Design review of a nanobody against a bacterial family 2 glycosyltransferase

The starting design is a 120-residue nanobody that lays its CDR3 loop along a strand near the end of the target, a sequence from a bacterial glycosyltransferase family 2 protein. Every structure and every effect on binding described here comes from computation, not experiment.

Target sequence: MNSQTVSVIIPCYNAERFLAEAIESALGQSIAATEIIVVDDGSTDQTRAIVARYPQVKYIYQSRQGVSAARNYGLQVSCGEYIVFFRPR

Starting nanobody: DVQLVESGGGLVQPGGSLRLSCAASGDISRFLATGWYRQAPGKQRELVATISRGGSINYADSVKGRFTISRDNAKNTVYLQMNSLRPEDTAVYYCNAEVALDSERSILYWGQGTLVTVSS

Computed backbone of the complex, before any changes:
């Protein structure tokens, strides 16, 4: 019934300088995301604090395992029919 | 849009084999990756196997040595050969394709799934 649902997955590691731009890019897409999931791959900087500024964004954390593992974790928790990955910076 | 159609599922006894096929409407040589996921009743969707555009292959530990992913770019088809099947392999198997949207983003497309039941 709710076709066209979209999950945006943003894997990140020590992304304090760029993560807000990525989140705002996802929020501004012409096709609104049903959910935005940030997957923190073991950051030690202010990455978590930046995500906390966006209450609509889902934050999940894993110890450092690399971008492929982070994307898979985001995919596993996602609920959308379409999955969009952002490239990490 | 990319459309993916799976086939080859069915009922098989433990120890048996099945070959799944996934026919794509687009040119699979251009996809970033293709692969298979599965979902058993009451469980989360899990990775089974992927093959990248460059030919790099990954398997879930639970299927290594028993399942083989391959593709035929001329036929726009991805295959999953499943040998030595076990009851815990029972699931709906989904083909997927990862396609670049631009330099910063990609999207996954999914098929509708094909049911594999392993039971005596």
């Amino acid at each position: 019934m709710n076709s066209q649902t979209v999950s945006v997955i943003i894997p990140c590691y020590n992304a304090e300088r760029f993560l807000a731009e990525a989140i705002e890019s996802a929020l501004g897409q012409s096709i609104a995301a049903t959910e935005i999931i940030v997957v923190d791959d073991g950051s030690t900087d202010q990455t978590r604090a930046i995500v906390a500024r966006y209450p609509q964004v889902k934050y999940i954390y894993q110890s450092r395992q690399g971008v492929s593992a982070a994307r898979n974790y985001g995919l596993q928790v996602s609920c959308g029919e379409y999955i969009v990955f952002f490239r990490p910076r | 849009d990319v459309q993916l159609v799976e086939s080859g599922g069915g009922l098989v006894q433990p120890g048996g084999s099945l070959r799944l096929s996934c026919a794509a409407s687009g040119d699979i040589s251009r996809f970033l990756a293709t692969g298979w996921y599965r979902q058993a009743p009451g469980k989360q969707r899990e990775l089974v196997a992927t093959i990248s555009r460059g030919g790099s292959i990954n398997y879930a530990d639970s299927v290594k040595g028993r399942f083989t992913i391959s593709r035929d770019n001329a036929k726009n088809t991805v295959y999953l050969q499943m040998n030595s099947l076990r009851p815990e392999d029972t699931a709906v198997y989904y083909c997927n394709a990862e396609v670049a949207l631009d330099s910063e983003r990609s999207i996954l497309y999914w098929g509708q799934g094909t049911l594999v039941t392993v039971s005596s």

Residues are numbered sequentially along each chain, not by an antibody scheme. Binder E104, S106 and L108 pair their backbones with target R87, F85 and I83. Binder L101, R105, L107's predecessor I107, and Y109 cover a hydrophobic row made of target Y82, V84 and F86, while binder L108 joins framework residues Y37 and W110 around target L75, on a helix. Binder E98 forms a salt bridge with target R71.

The first design makes the replacement E98→Q in CDR3, and the prediction is an improvement on the start. The salt bridge to target R71 goes, and the neutral glutamine rests against target F85. Elsewhere, binder E104 gains a salt bridge to target R87, while binder L101 and S103 lose their contacts. An amide is plausibly easier than a charged carboxylate to bury beside an aromatic ring. This design becomes the current lead.

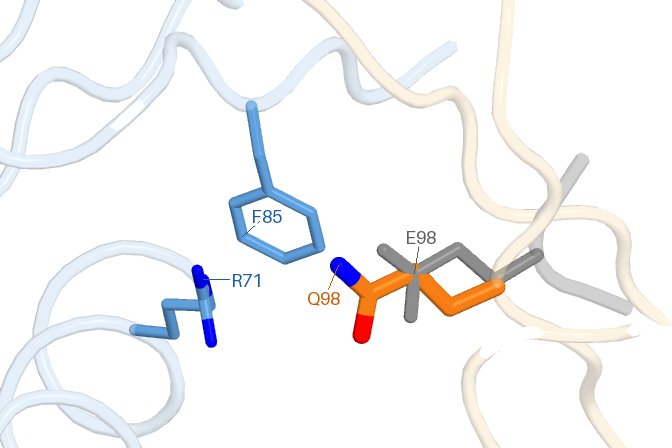
E98→Q beside target R71 and F85, with the old side chain in gray, the new one in orange and target residues in blue. Each close-up shows one of several predicted models, with close polar atoms joined by dashes; the text goes by what most predictions agree on, which may be fewer bonds.

The next design carries L32→E + I107→L and is predicted to bind more strongly than the current lead. In CDR1, L32 has no stable contact, whereas glutamate forms salt bridges with target R71 and R87. In CDR3, I107 lies against target V84, and leucine only grazes target I83 and V84. Binder Q98 also gains a hydrogen bond to target R71, and binder E104 gives up its salt bridge. An acid placed between arginines is the likelier source of the gain, though this design does not separate the replacements. Both are carried forward.

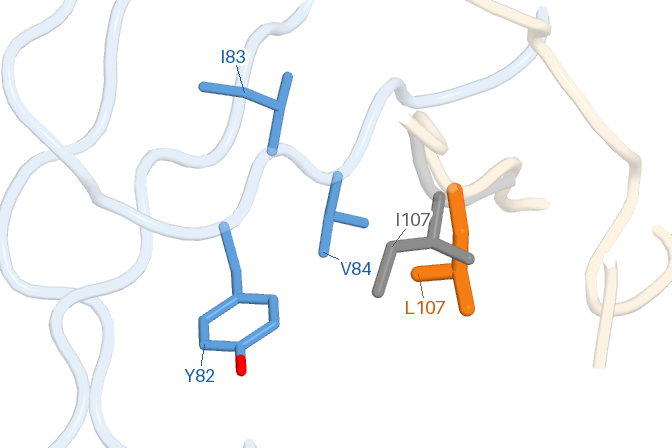
I107→L beside target Y82, I83 and V84.

With T50→E + N96→S + D102→K + S103→G in place, the target is expected to be engaged worse than by the current lead. The nanobody adopts a different pose. In CDR2, position 50 trades a light touch on target N72 for a salt bridge with target R48. In CDR3, S96 and K102 lose their predecessors' contacts with target L75 and R87, and G103 makes a backbone hydrogen bond to target Q65. The new bonds belong to another binding arrangement, and no single replacement can be blamed for the move.

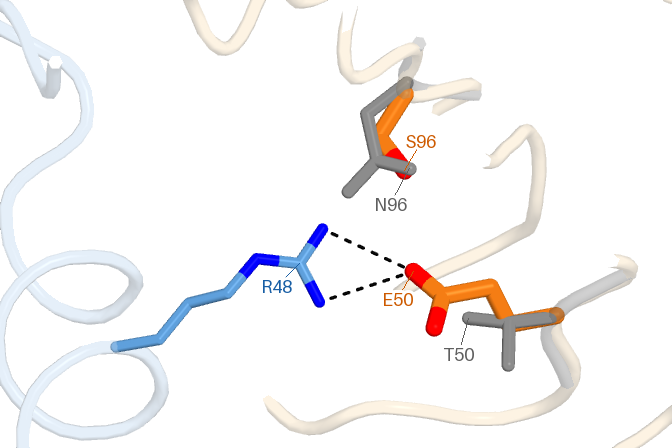
T50→E + N96→S with target R48, the old binder laid onto the new pose.

For D102→A + S106→L, both in CDR3, the prediction is a large regression from the current lead. L106 keeps the backbone pairing with target F85 and adds side-chain contact with it. A102 loses a backbone hydrogen bond to target R87, although binder S103 picks one up. Farther away, binder E32, Y37 and R45 lose polar links to target R71, N72 and Q76. The added hydrophobic contact may come at the price of a poorer fit along the helix.

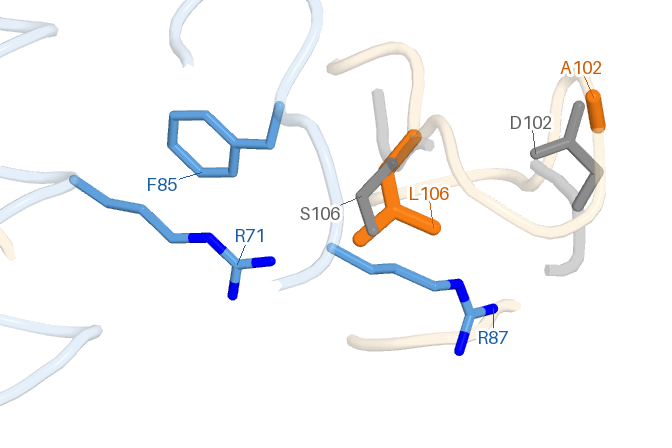
D102→A + S106→L with target R71, F85 and R87.

The design with S52→G + D102→S + R105→H + L108→W is computed to bind far more weakly than the current lead. The pose changes, and binder G52 and S102 hold no lasting contact. Position 105 leaves target V84 and F86 for target I60, Q62 and Y73. Position 108 abandons target L75, I83 and F85 and pairs its backbone with target Y59. Tryptophan may be too large for the space leucine fills, though the accompanying replacements leave that uncertain.

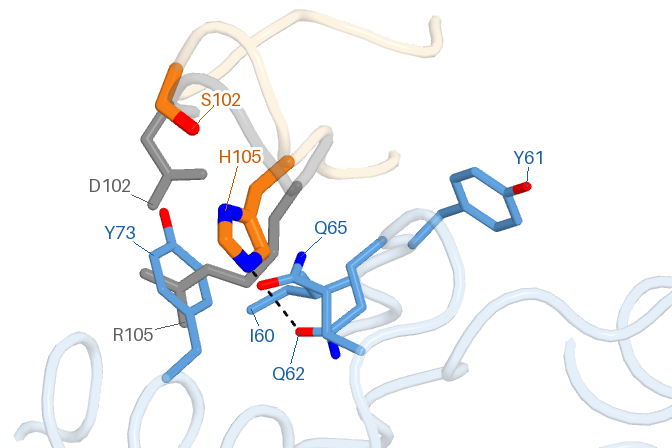
D102→S + R105→H with target I60, Y61, Q62, Q65 and Y73, the old binder laid onto the new pose.

With R105→F in CDR3, the modelled binder engages the target about as well as the current lead does. Phenylalanine keeps the arginine's contacts with target V84 and F86 and extends to target V8, S25, A26 and I31. That largely nonpolar patch suits a ring, but binder E32 meanwhile loses its salt bridge to target R71 and its packing against target R87. Gains and losses may cancel, and the current lead keeps its arginine.

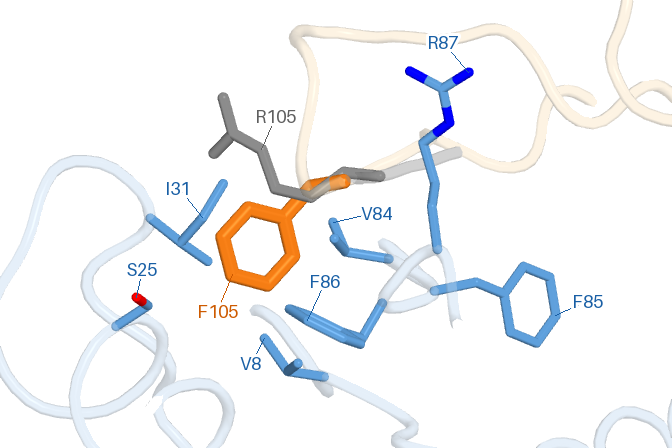
R105→F among target V8, S25, I31, V84 and F86.

For the neighbouring replacement E104→Q, the prediction is essentially no change from the current lead. Either residue pairs with target R87 through its backbone, and no other contact changes. The charge at this position appears dispensable here, which fits its salt bridge having already gone. The replacement is not adopted.

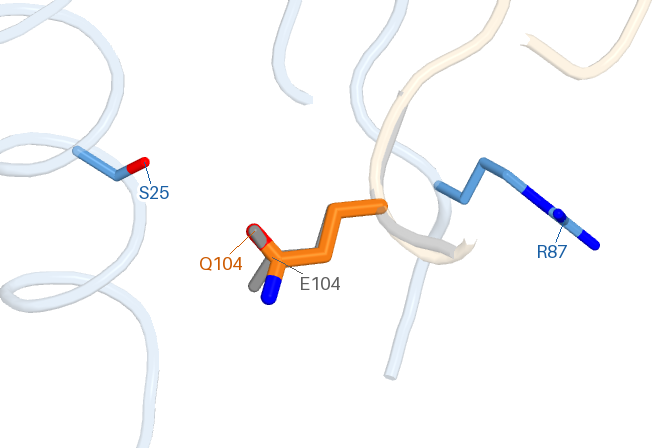
E104→Q beside target S25 and R87.

The next design carries A33→E in CDR1 and is predicted to bind far more weakly than the current lead. Alanine has no regular partner on the target, while glutamate hydrogen-bonds to target S68. Binder R45 loses its backbone hydrogen bond to target Q76. These small changes do not explain so large a drop, though confining a bigger, charged side chain without a countercharge could be costly.

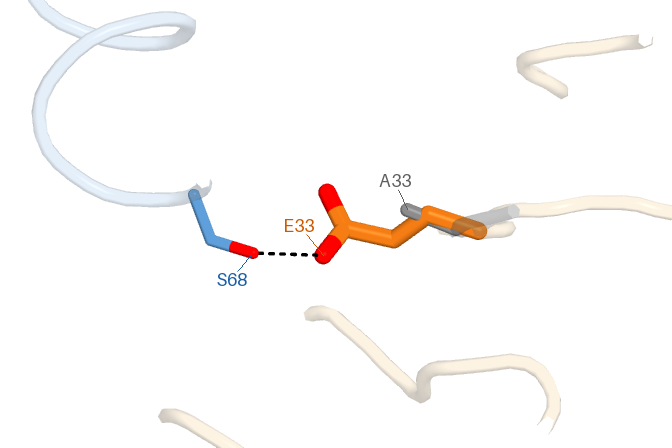
A33→E beside target S68.

With T50→A + S106→N in place, computed engagement of the target is far worse than for the current lead. A50 gives up the threonine's slight contact with target N72. N106 retains the backbone pairing with target F85 and adds a hydrogen bond to target R87. Despite some new contacts elsewhere, binder Y37 and L47 lose interactions with target N72, and binder E32 loses its bridge to target R71. As in the design carrying S106→L, a larger residue at 106 accompanies a loosened helix contact, but each design has a second replacement that could be responsible.

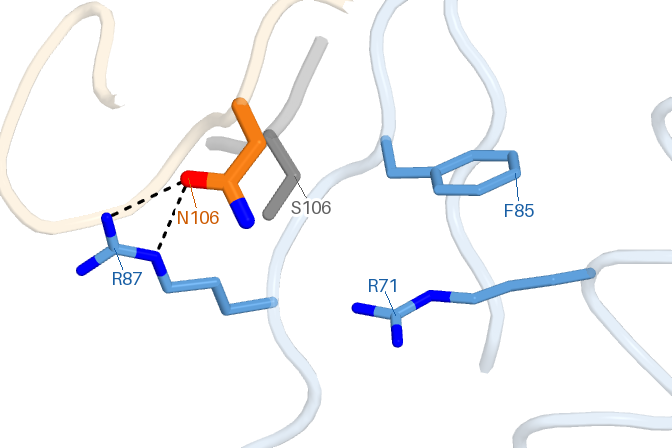
S106→N with target R71, F85 and R87.

For E32→L + Q98→E + A100→P + L108→D, the prediction is a steep regression from the current lead. The binder cannot be placed reliably, so its new contacts are unknown. The design removes the salt bridges of binder E32 and undoes the earlier gain at 98. It also puts a carboxylate where leucine sits among target L75, I83 and F85, a nonpolar setting that would be expected to disfavor a charge.

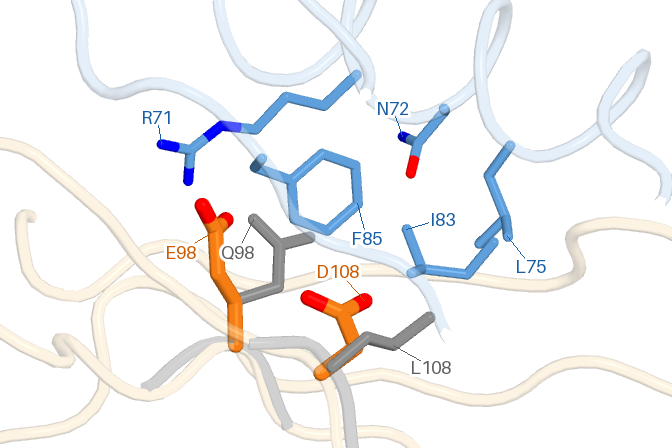
Q98→E + L108→D laid onto the earlier design's pose, with target R71, N72, L75, I83 and F85.

The design with E32→T + N58→S + E104→D + L108→F is expected to bind far more weakly than the current lead. It too yields no trustworthy pose. Threonine cannot reproduce the glutamate's salt bridges to target R71 and R87, and phenylalanine, although hydrophobic, may fit the leucine site poorly. Binder N58 only brushes target S68 and A69, and binder E104 binds through its backbone, so those positions seem less likely causes.

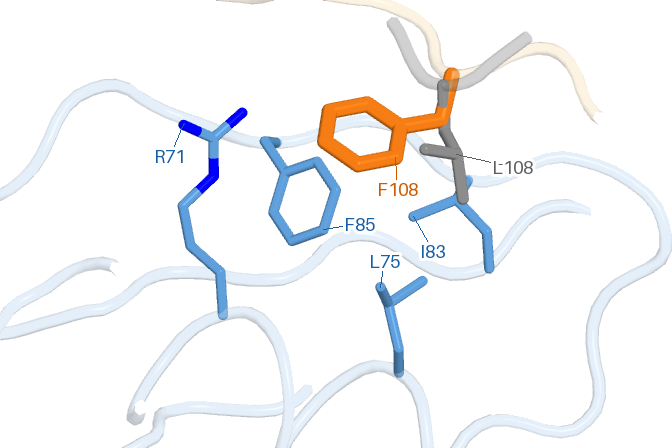
L108→F with target R71, L75, I83 and F85.

With R105→T + L107→V in CDR3, the target is predicted to be engaged worse than by the current lead. T105 still meets target V84 and F86, and V107 skims target I83 and V84 much as leucine does. Binder E32 loses its packing against target R87, and binder R45 gains a hydrogen bond to target S78. The contacts say little about the decline, but the shorter side chains may cover the hydrophobic strand less fully.

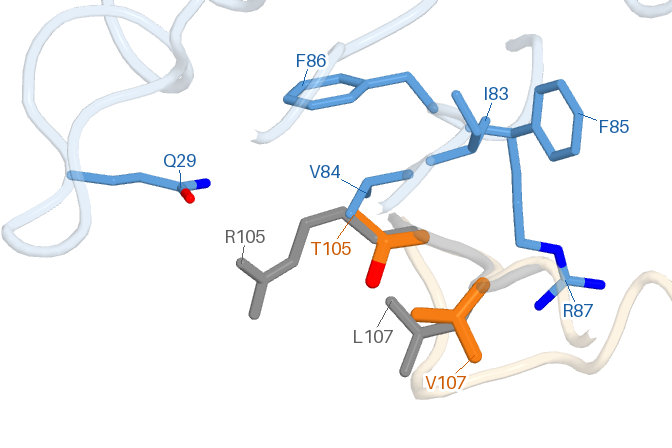
R105→T + L107→V with target Q29, I83, V84 and F86.

For E32→D + T50→N + Q98→Y + R105→Y, the computed result is a large regression from the current lead. No dependable structure emerges to explain it. Tyrosine at 98 could crowd the place where glutamine meets target R71 and F85, and aspartate shortens the reach of binder position 32, but neither effect can be separated from the replacements at 50 and 105.

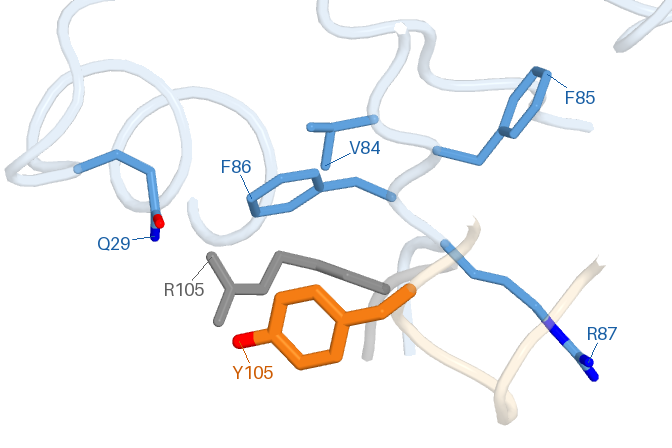
R105→Y with target Q29, V84, F85, F86 and R87.

Evaluated alone, E32→D gives a binder predicted to bind more weakly than the current lead. Aspartate keeps the salt bridge and packing with target R87 but no longer bridges to target R71. Binder R45 also loses its bond to target Q76, and new CDR3 contacts with target S25 and R87 do not make up the difference. Since the charge is unchanged, the extra length of glutamate seems to matter.

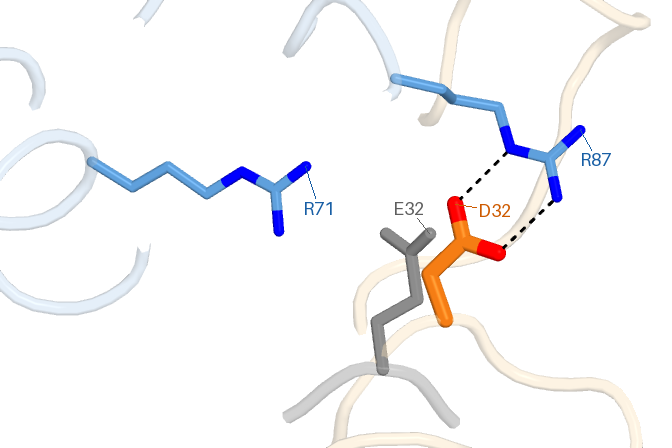
E32→D with target R71 and R87.

With A100→P + S103→E + E104→Q + R105→F in CDR3, the target is predicted to be engaged better than by the current lead. P100 sits against target R87, which alanine only grazes, while position 103 stays marginal. Q104 keeps its backbone pairing, hydrogen-bonds to target S25 and contacts target F86. F105 settles among target V8, S25, A26, Q29, V84 and F86. Binder E32 loses its bridge to target R71 and binder R45 its bond to target Q76, so neither link appears essential.

E104→Q and R105→F each make little predicted difference alone, so the gain presumably needs their combination or the replacements at 100 and 103. Proline might, for instance, steady the loop. The whole set is carried forward as the current lead.

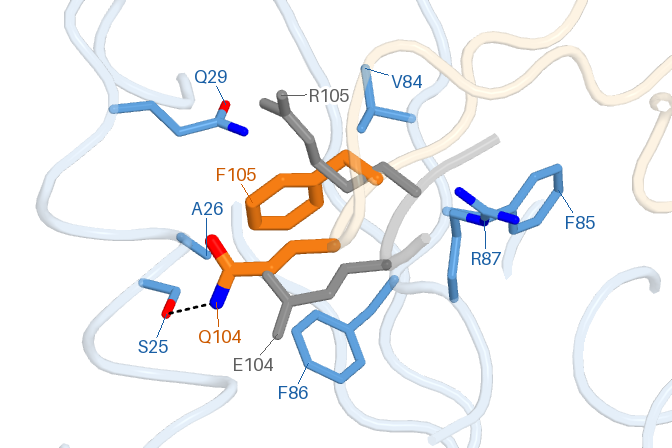
E104→Q + R105→F with target S25, A26, Q29, V84, F86 and R87.

For E32→V + A33→N + N58→Y + S106→A, the prediction is a large regression from that lead. The pose is too uncertain to read contacts from. Valine cannot keep the salt bridge to target R87, and the larger residues at binder positions 33 and 58 may crowd target R71 and S68. Alanine at 106 could in principle still pair with the backbone of target F85. The individual effects are unresolved, and none of the replacements is kept.

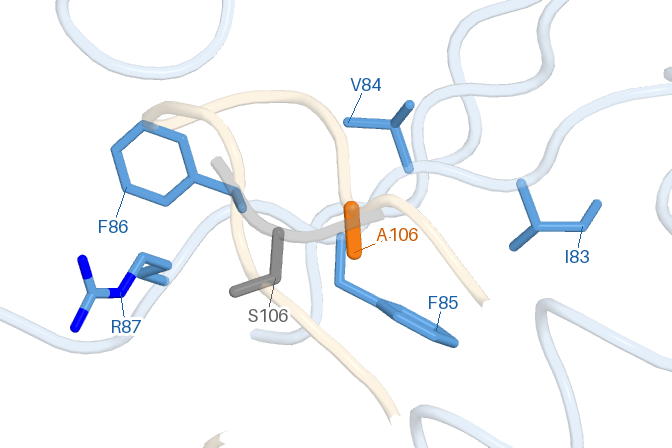
S106→A laid onto the earlier design's pose, along target I83 to R87.

The best design overall carries L32→E + E98→Q + A100→P + S103→E + E104→Q + R105→F + I107→L. It is predicted to bind far better than the start, and its interface is modelled with confidence.

Final nanobody: DVQLVESGGGLVQPGGSLRLSCAASGDISRFEATGWYRQAPGKQRELVATISRGGSINYADSVKGRFTISRDNAKNTVYLQMNSLRPEDTAVYYCNAQVPLDEQFSLLYWGQGTLVTVSS

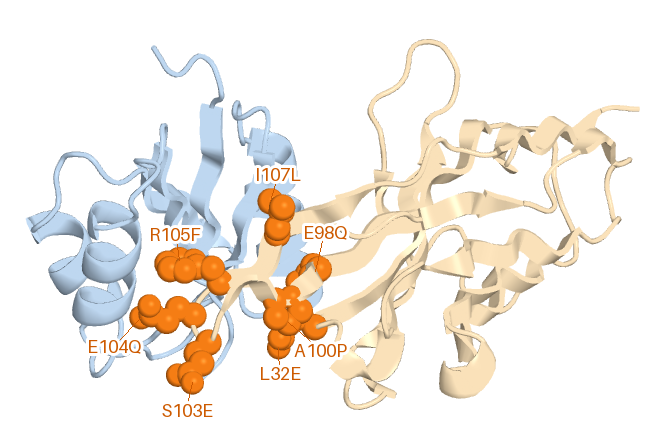
The whole final complex, with the target in pale blue, the binder in pale orange and side chains that differ from the start as orange spheres.

Against this target, the predictions favor a CDR3 that pairs with the exposed strand, with the backbones of binder 104, 106 and 108 bonded to target R87, F85 and I83. They favor leucine at 108, lodged among target L75, I83 and F85, and the binder's framework residues Y37, L47 and W110 against target N72 and L75. Near the target's arginines, they prefer glutamate to aspartate at binder 32 and neutral glutamine to glutamate at binder 98. Position 105 appears to suit a large side chain over target V84 and F86. Arginine and phenylalanine serve about equally, with phenylalanine coming out ahead in the company of binder P100, E103 and Q104.

The predictions argue directly against glutamate at binder 33 and against shortening the acid at 32. On less direct evidence, since these replacements come in groups, they also disfavor a charged or aromatic residue at 108, any of the tested departures from T50 or S106, and shrinking 105 and 107 together. They favor designs that preserve both the strand pairing and the fit along the helix over those that add a local contact while disturbing either.